The target was a heme oxygenase from Bacillales, a heme-degrading enzyme, and the starting design was a 94-residue minibinder.

Target sequence: MIVITNTIRVKKGAGESLAERFNRPGEVEKSQGFLALNLLQTRDTEEYDEFVVWTMWTSKEAHDEWTRGETFRKSHSGPRPDFILSSKITYYDVVGQRNPVSSPLEVN

Starting binder sequence: SNLTKEERLAELRRLERELKQKAEEIEEQKDEEEAQIFAQMRRVMARDGGKSKASKDELADLLLEWAGMNIPYSMRLHAIDDMLEEVARRMAQQ

The predicted pose of the binder on its target:
């Protein structure tokens, strides 16, 4: 099981509607091996807003150690708008997981 | 199969070329989709500097689309790189 994040930084205030607009389904949810998508905002940033598009997948989809191609993609995508400050994709192996304790009120 | 060493190496080099071509096609598709999203963002910014509620909503939708689309493209390219590493290993073993 793997987590892949895209951490973006935008000019302060440029992400004002992101949380409100997030509830719209996208194409990533249709991908094979997709498990979950969360939008996170980093707290207490002063000079920018930082958001993390957090995704979880089955381990079939990715491996960690060679996926530092961010610079390569920038050279191919051309210029980004000035309010987008940065984007970084990071891969994580899920090496441990815990779940909330289920209520013991019903037994099948 | 009764393939010679030279035939096995030629087959591996052909596969390597095909995988590299596929990665280039995926990167081109990503760049085109990204450029369309960036062009839309620029049009919103040119309209009113992104200041109205409607413009902020449009920019948010475009940011989510852009940030979300990069993950599946990264996964596809990562998978091809894994296959290229396997091909390289097999060529070294010949």
């Amino acid at each position: 099981m793997i987590v892949i994040t895209n951490t973006i930084r935008v000019k302060k205030g440029a992400g004002e509607s992101l949380a409100e607009r997030f509830n719209r389904p996208g194409e990533v949810e249709k991908s094979q091996g997709f498990l979950a998508l969360n939008l996170l905002q980093t707290r207490d940033t002063e000079e920018y807003d930082e958001f993390v598009v957090w995704t979880m997948w089955t381990s079939k989809e990715a491996h960690d150690e060679w996926t530092r191609g961010e610079t390569f993609r920038k050279s191919h995508s051309g210029p980004r708008p000035d309010f987008i400050l940065s984007s970084k994709i990071t891969y994580y192996d899920v090496v441990g997981q815990r779940n909330p304790v289920s209520s013991p009120l019903e037994v099948n | 199969s009764n393939l010679t060493k030279e035939e096995r190496l030629a087959e591996l080099r052909r596969l390597e070329r095909e995988l590299k071509q596929k990665a280039e096609e995926i990167e081109e598709q990503k760049d085109e989709e990204e450029a369309q999203i960036f062009a839309q963002m620029r049009r919103v910014m040119a309209r009113d500097g992104g200041k109205s509620k409607a413009s902020k909503d449009e920019l948010a939708d475009l940011l989510l689309e852009w940030a979300g689309m990069n993950i599946p493209y990264s996964m596809r390219l990562h998978a091809i790189d894994d296959m290229l590493e396997e091909v390289a290993r097999r060529m070294a073993q010949q």

The target's site comprised strand residues including Ile4, Asn6, Trp57 and Tyr91, a helical stretch around Leu18 and Arg21, and a loop bearing Pro81, Phe83 and Ile84. The binder's first helix met that loop, while its second ran across the site. All structures and binding effects reported here were computed, and none was measured. Each mutant was built from and compared with the baseline, the best design up to that point.

## Mutant 1: His78→Arg

Binder His78 lay against the target's Tyr91. His78→Arg was predicted to leave the binder an essentially unchanged partner, and was not kept. The binder shifted, but arginine retained the contact, suggesting that either side chain could lie along the aromatic ring.

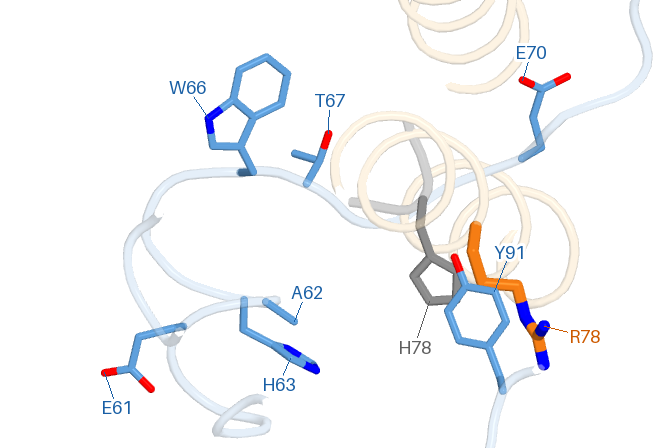
His78→Arg near target Trp66 and Tyr91, with the old side chain gray, the new one orange and target residues blue. Throughout, dashed lines are the polar contacts of just the one model drawn; only those that persist from model to model count as bonds in the text.

## Mutant 2: Ile71→Leu

Binder Ile71 touched the target's Ile4, Asn6 and Trp57. Ile71→Leu likely disfavored complex formation and was dropped. Leucine traded Trp57 for Thr55, and binder Leu64 and Ala67 lost contacts with target Leu39 and Ile8. Isoleucine's branching near the backbone may have fitted the strands better.

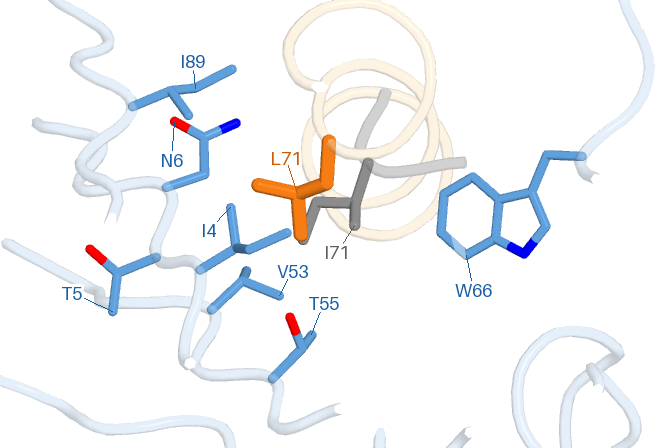
Ile71→Leu with target Ile4, Asn6 and Thr55.

## Mutant 3: Ala60→Leu

Binder Ala60 sat against the target's Ser17, Leu18 and Arg21. The predicted consequence of Ala60→Leu was a loss in binding, so the baseline stood. Leucine kept Leu18 and reached Phe51, but the binder moved, and its Lys53 lost a salt bridge to target Glu20. Despite new contacts elsewhere, the larger side chain probably crowded the closely apposed helices.

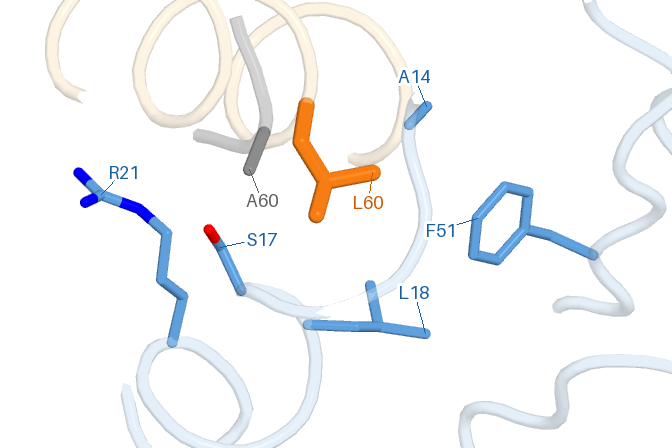
Ala60→Leu with target Ser17, Leu18, Arg21 and Phe51.

## Mutant 4: Leu77→Asn

Binder Leu77 had no stable contact with the target. With Leu77→Asn, modelled binding was about as tight as before, and the edit was set aside. Asparagine also made no lasting contact, consistent with a position outside the interface.

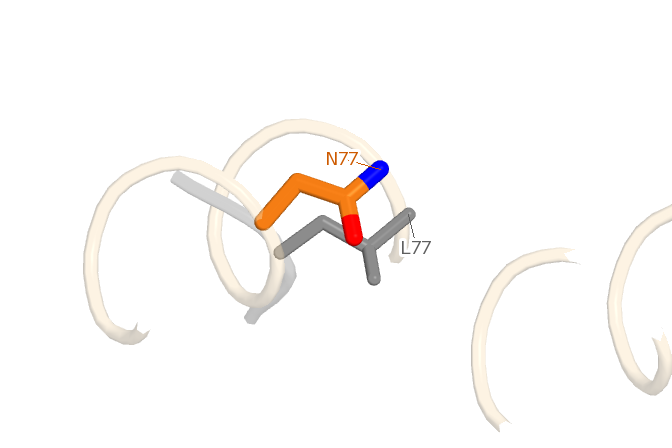
Leu77→Asn, with no target residue close enough to draw.

## Mutant 5: Asn70→Gln

Binder Asn70 only grazed the target's Asn6 and Ile89. Asn70→Gln likely favored complex formation, and this mutant became the baseline. Glutamine also brushed Ser87, the binder resettled, and its Arg42 came against target Pro79. The longer amide may have suited the polar strand residues, but such light contacts did not clearly explain the gain.

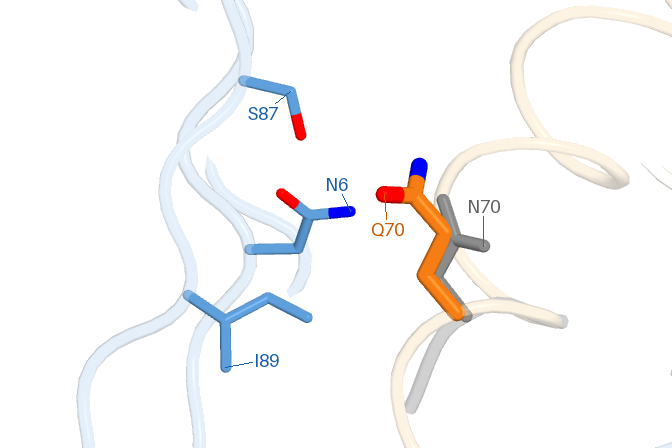
Asn70→Gln with target Asn6, Ser87 and Ile89.

## Mutant 6: Arg42→Gln and Gly68→Ile

Binder Arg42 lay against target Pro79 and hydrogen-bonded to its backbone, while Gly68 skimmed target Val28. The pair produced a predicted gain in binding, and both edits were carried forward. Gln42 rested on Pro81, and Ile68 took over from binder Pro72 against Val28. Replacing glycine plausibly added hydrophobic contact and steadied the helix, although neither edit was tested alone.

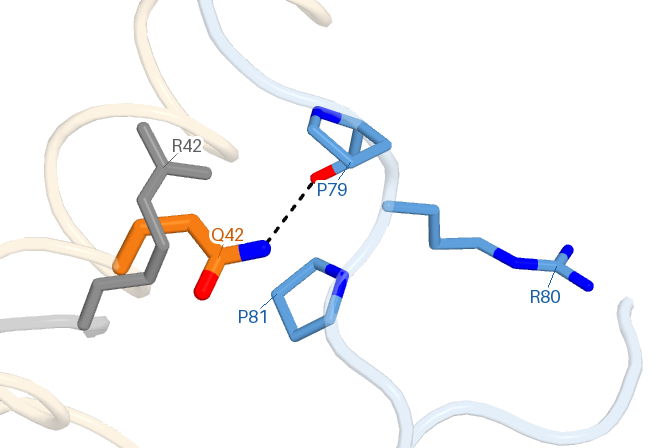
Arg42→Gln with target Pro79, Arg80 and Pro81.

## Mutant 7: Asp61→Phe and Gln70→Glu

Binder Asp61 formed salt bridges with the target's Arg21 and Arg24, and Gln70 lightly touched its Asn6 and Ile89. The edits made the binder a looser predicted partner and were discarded. Phe61 leaned on Arg24 but could not pair with its charge, while Glu70 hydrogen-bonded to Asn6. Losing the salt bridges was a plausible cause, though the added charge at 70 could have contributed.

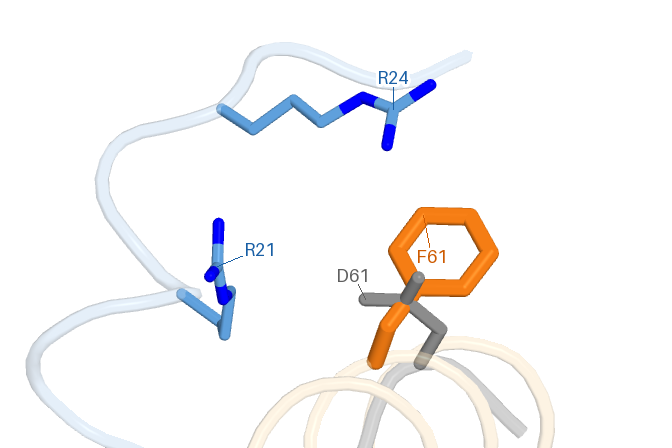
Asp61→Phe with target Arg21 and Arg24.

## Mutant 8: Met41→Arg, Ser74→Trp and His78→Tyr

Binder Met41 contacted the target's Pro81, Phe83 and Ile84. Ser74 touched Ile89 and hydrogen-bonded to Tyr91, which His78 also met. Together the edits likely disfavored complex formation, and none was retained. Arg41 lost Ile84, and Trp74 lost the side-chain hydrogen bond, although it reached target Lys74 and Tyr78 reached target Trp66. Binder Met45 and Leu59 left Phe83. Charge beside the hydrophobic loop or the missing hydroxyl may have been responsible.

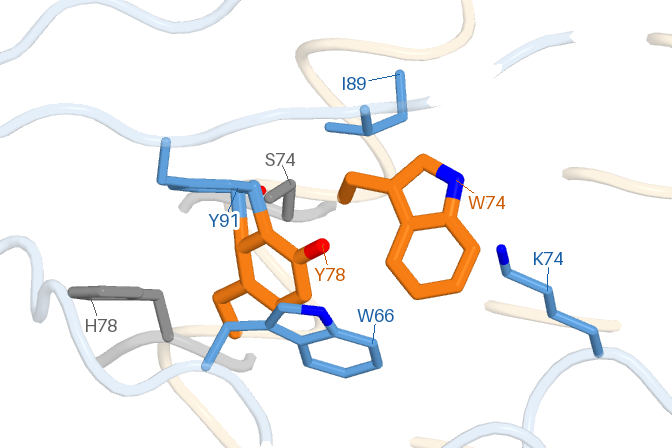
Ser74→Trp and His78→Tyr with target Trp66, Lys74, Ile89 and Tyr91.

## Mutant 9: His78→Arg

Binder His78, still against target Tyr91, was edited again on the newer baseline. His78→Arg had no appreciable consequence for predicted binding and was not adopted. Arginine kept Tyr91 and added target Arg68 and Gly69, and binder Asp81 gained hydrogen bonds to the target's backbone. These extra contacts evidently brought no net benefit.

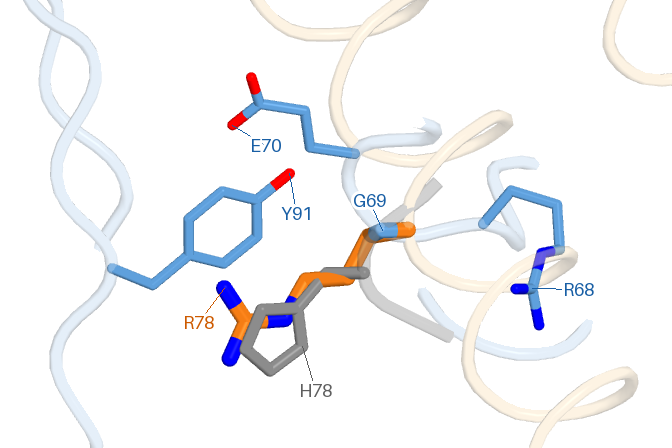
His78→Arg with target Arg68, Gly69 and Tyr91.

## Mutant 10: Ala39→Ile

Binder Ala39 made no persistent target contact. Ala39→Ile left the binder a similar partner in the prediction, and the baseline stood. Isoleucine was no more engaged, so its added hydrophobic surface presumably went unused.

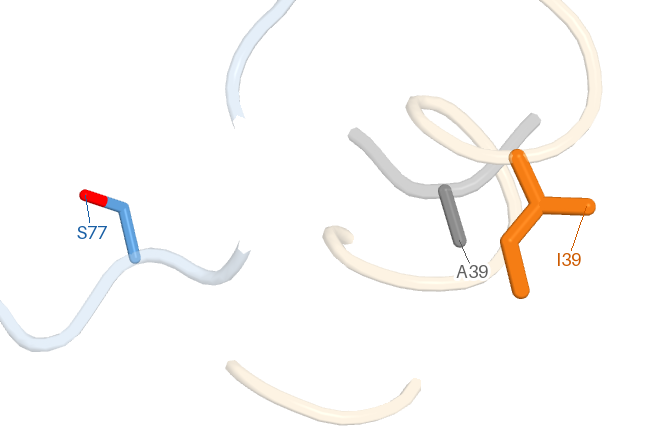
Ala39→Ile near target Ser77.

## Mutant 11: Glu33→Trp, Leu63→Val and Leu64→Gly

Binder Glu33 had no regular partner. Leu63 touched the target's Ile8, Val10, Leu18 and Ile84, and Leu64 its Leu18, Arg21, Phe22 and Leu39. The edits likely left complex formation about the same and were not kept. Trp33 stayed unengaged, Val63 met only Phe83, and Gly64 just brushed Leu18. The binder shifted, with Ile68 reaching target Phe22 and Leu37 and Gln70 hydrogen-bonding to Ser87, which may have compensated for the smaller side chains.

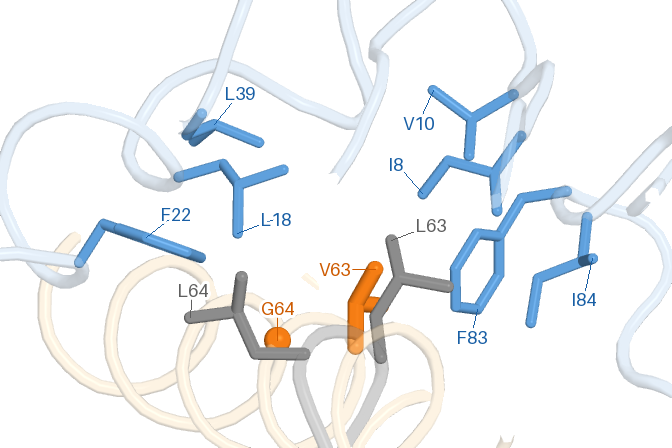
Leu63→Val and Leu64→Gly with target Ile8, Leu18, Phe22 and Phe83.

## Mutant 12: Phe38→Trp and Ile71→Met

Binder Phe38 rested on the target's Arg80 and Pro81, and Ile71 on its Ile4, Asn6 and Trp57. The result was a large predicted loss in binding, and both edits were dropped. Trp38 kept the same partners, while Met71 gained Thr5, Val53 and Thr55 but, like leucine earlier, lost Trp57. This again suggested a shape preference at 71, although the bulkier tryptophan could have shared responsibility.

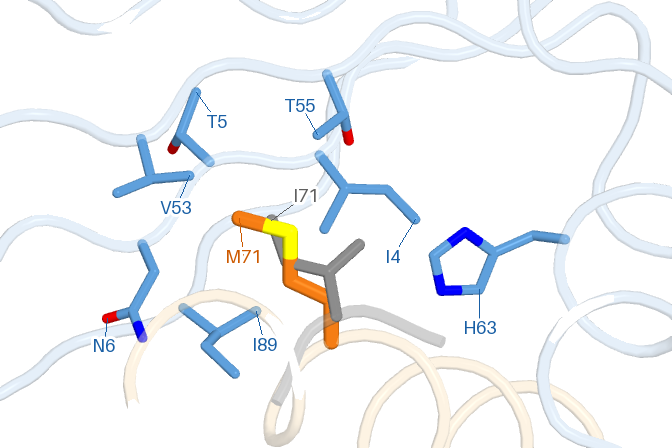
Ile71→Met with target Ile4, Asn6, Val53 and Thr55.

## Mutant 13: Glu33→Ser and Leu64→Ile

Binder Glu33 lacked stable contacts, whereas Leu64 met the target's Leu18, Arg21, Phe22 and Leu39. The mutant was predicted to bind about as tightly as the baseline, which stood. Ser33 found no partner, and Ile64 lost only Leu39, while binder Ile68 gained target Leu37. As with glycine at 64, this neighbor may have made up the difference.

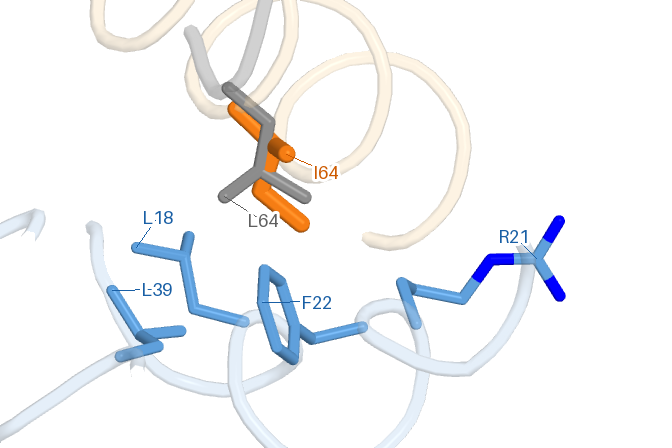
Leu64→Ile with target Leu18, Arg21, Phe22 and Leu39.

## Mutant 14: Lys56→Asn

Binder Lys56 formed a salt bridge with target Glu16. Lys56→Asn likely left complex formation largely unaffected and was not retained. The binder moved, and asparagine hydrogen-bonded to Ser17 instead, suggesting that one polar contact could replace another here.

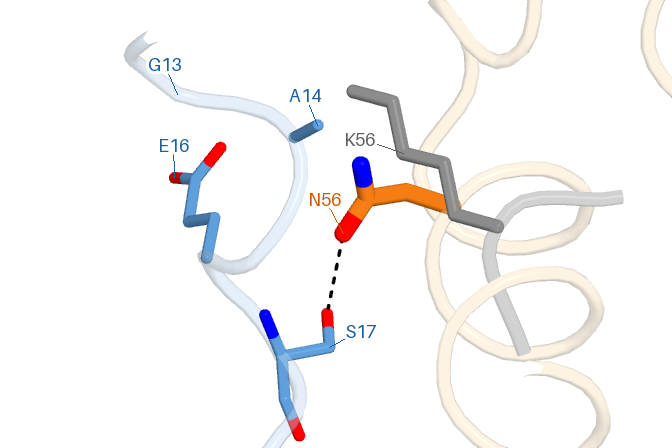
Lys56→Asn with target Glu16 and Ser17.

## Mutant 15: Met75→Arg

Binder Met75 touched the target's Ile4, Trp57 and Ala62, and its backbone hydrogen-bonded to Tyr91. Met75→Arg made little difference to computed binding, and the baseline stood. In a shifted complex, arginine kept Ile4 and Trp57 and exchanged the Tyr91 bond for hydrogen bonds to the backbone of Gln32 and Lys60. Its aliphatic stem probably stood in for methionine.

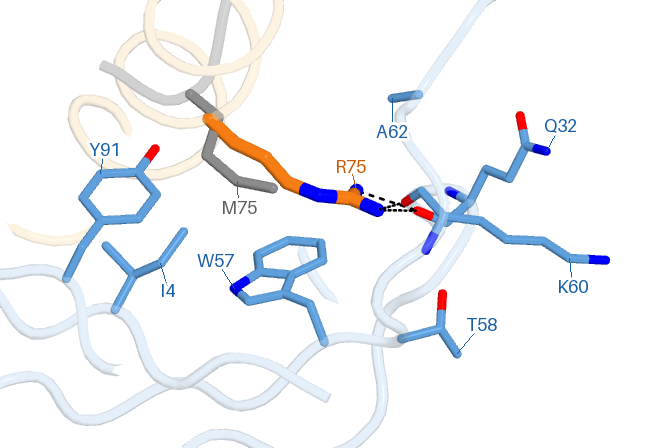
Met75→Arg with target Ile4, Gln32, Trp57 and Lys60.

## Mutant 16: Lys22→Arg, Pro72→Leu and Ala79→Phe

Binder Lys22 and Ala79 had no lasting contacts, and Pro72 only grazed target Val28. These edits made the binder a tighter predicted partner and were all kept. Arg22 remained unengaged, Leu72 settled against Val28 and Trp57, and Phe79 met Asp64. Binder Gln70 gained a hydrogen bond to target Asn6, although Leu63 lost Ile8 and Val10. Replacing a helical proline with a larger hydrophobic residue plausibly helped, but no edit was isolated.

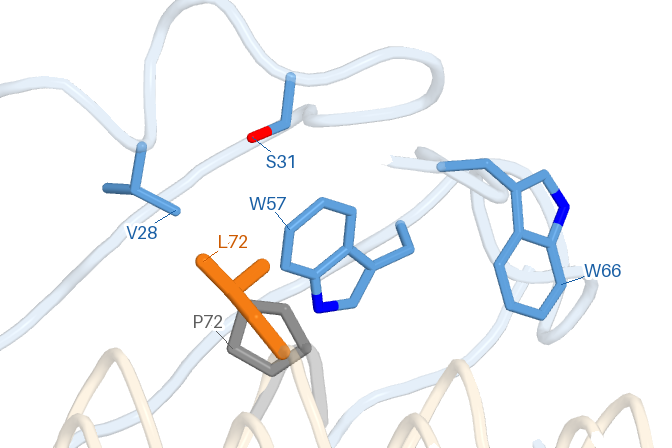
Pro72→Leu with target Val28 and Trp57.

## The final design and the target's preferences

Mutant 16 was the best design overall, combining Lys22→Arg, Arg42→Gln, Gly68→Ile, Asn70→Gln, Pro72→Leu and Ala79→Phe. Its interface was confidently modelled, and its predicted binding was far better than the starting design's.

Final binder sequence: SNLTKEERLAELRRLERELKQRAEEIEEQKDEEEAQIFAQMQRVMARDGGKSKASKDELADLLLEWAIMQILYSMRLHFIDDMLEEVARRMAQQ

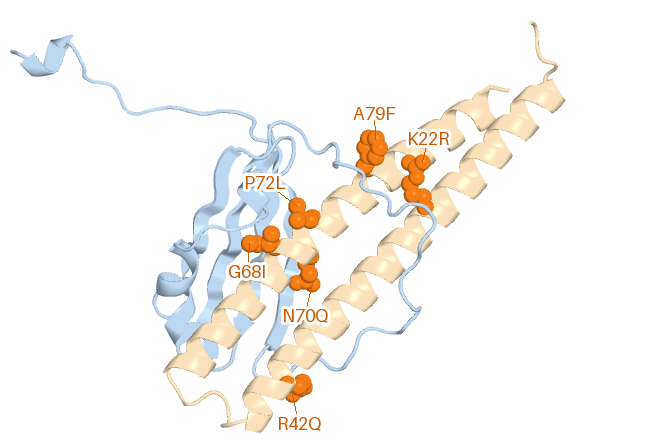
The final complex, with the target pale blue, the binder pale orange and side chains differing from the start as orange spheres.

The predictions favored a binder whose second helix carried most of the interface: small Ala60 against the target's helix, Ile71 against Ile4 and Asn6, and Gln70 within hydrogen-bonding reach of Asn6 and Ser87. With evidence only from combined edits, they also favored hydrophobic residues at 68 and 72 over the target's Val28 and Trp57, acidic Asp61 facing Arg21 and Arg24, and Ser74 bonding to Tyr91. Binder Phe38, Met41, Met45 and Leu59 supplied nonpolar cover for the target's Pro81–Ile84 loop.

Binder positions 56, 63, 64, 75 and 78 tolerated the replacements in the neutral mutants, and edits at unengaged positions 33, 39 and 77 brought no evident gain. The predictions argued against bulk at 60 and reshaping Ile71 and, less directly, against removing the acid at 61, placing charge at 41 or 70, or enlarging 38 or 74.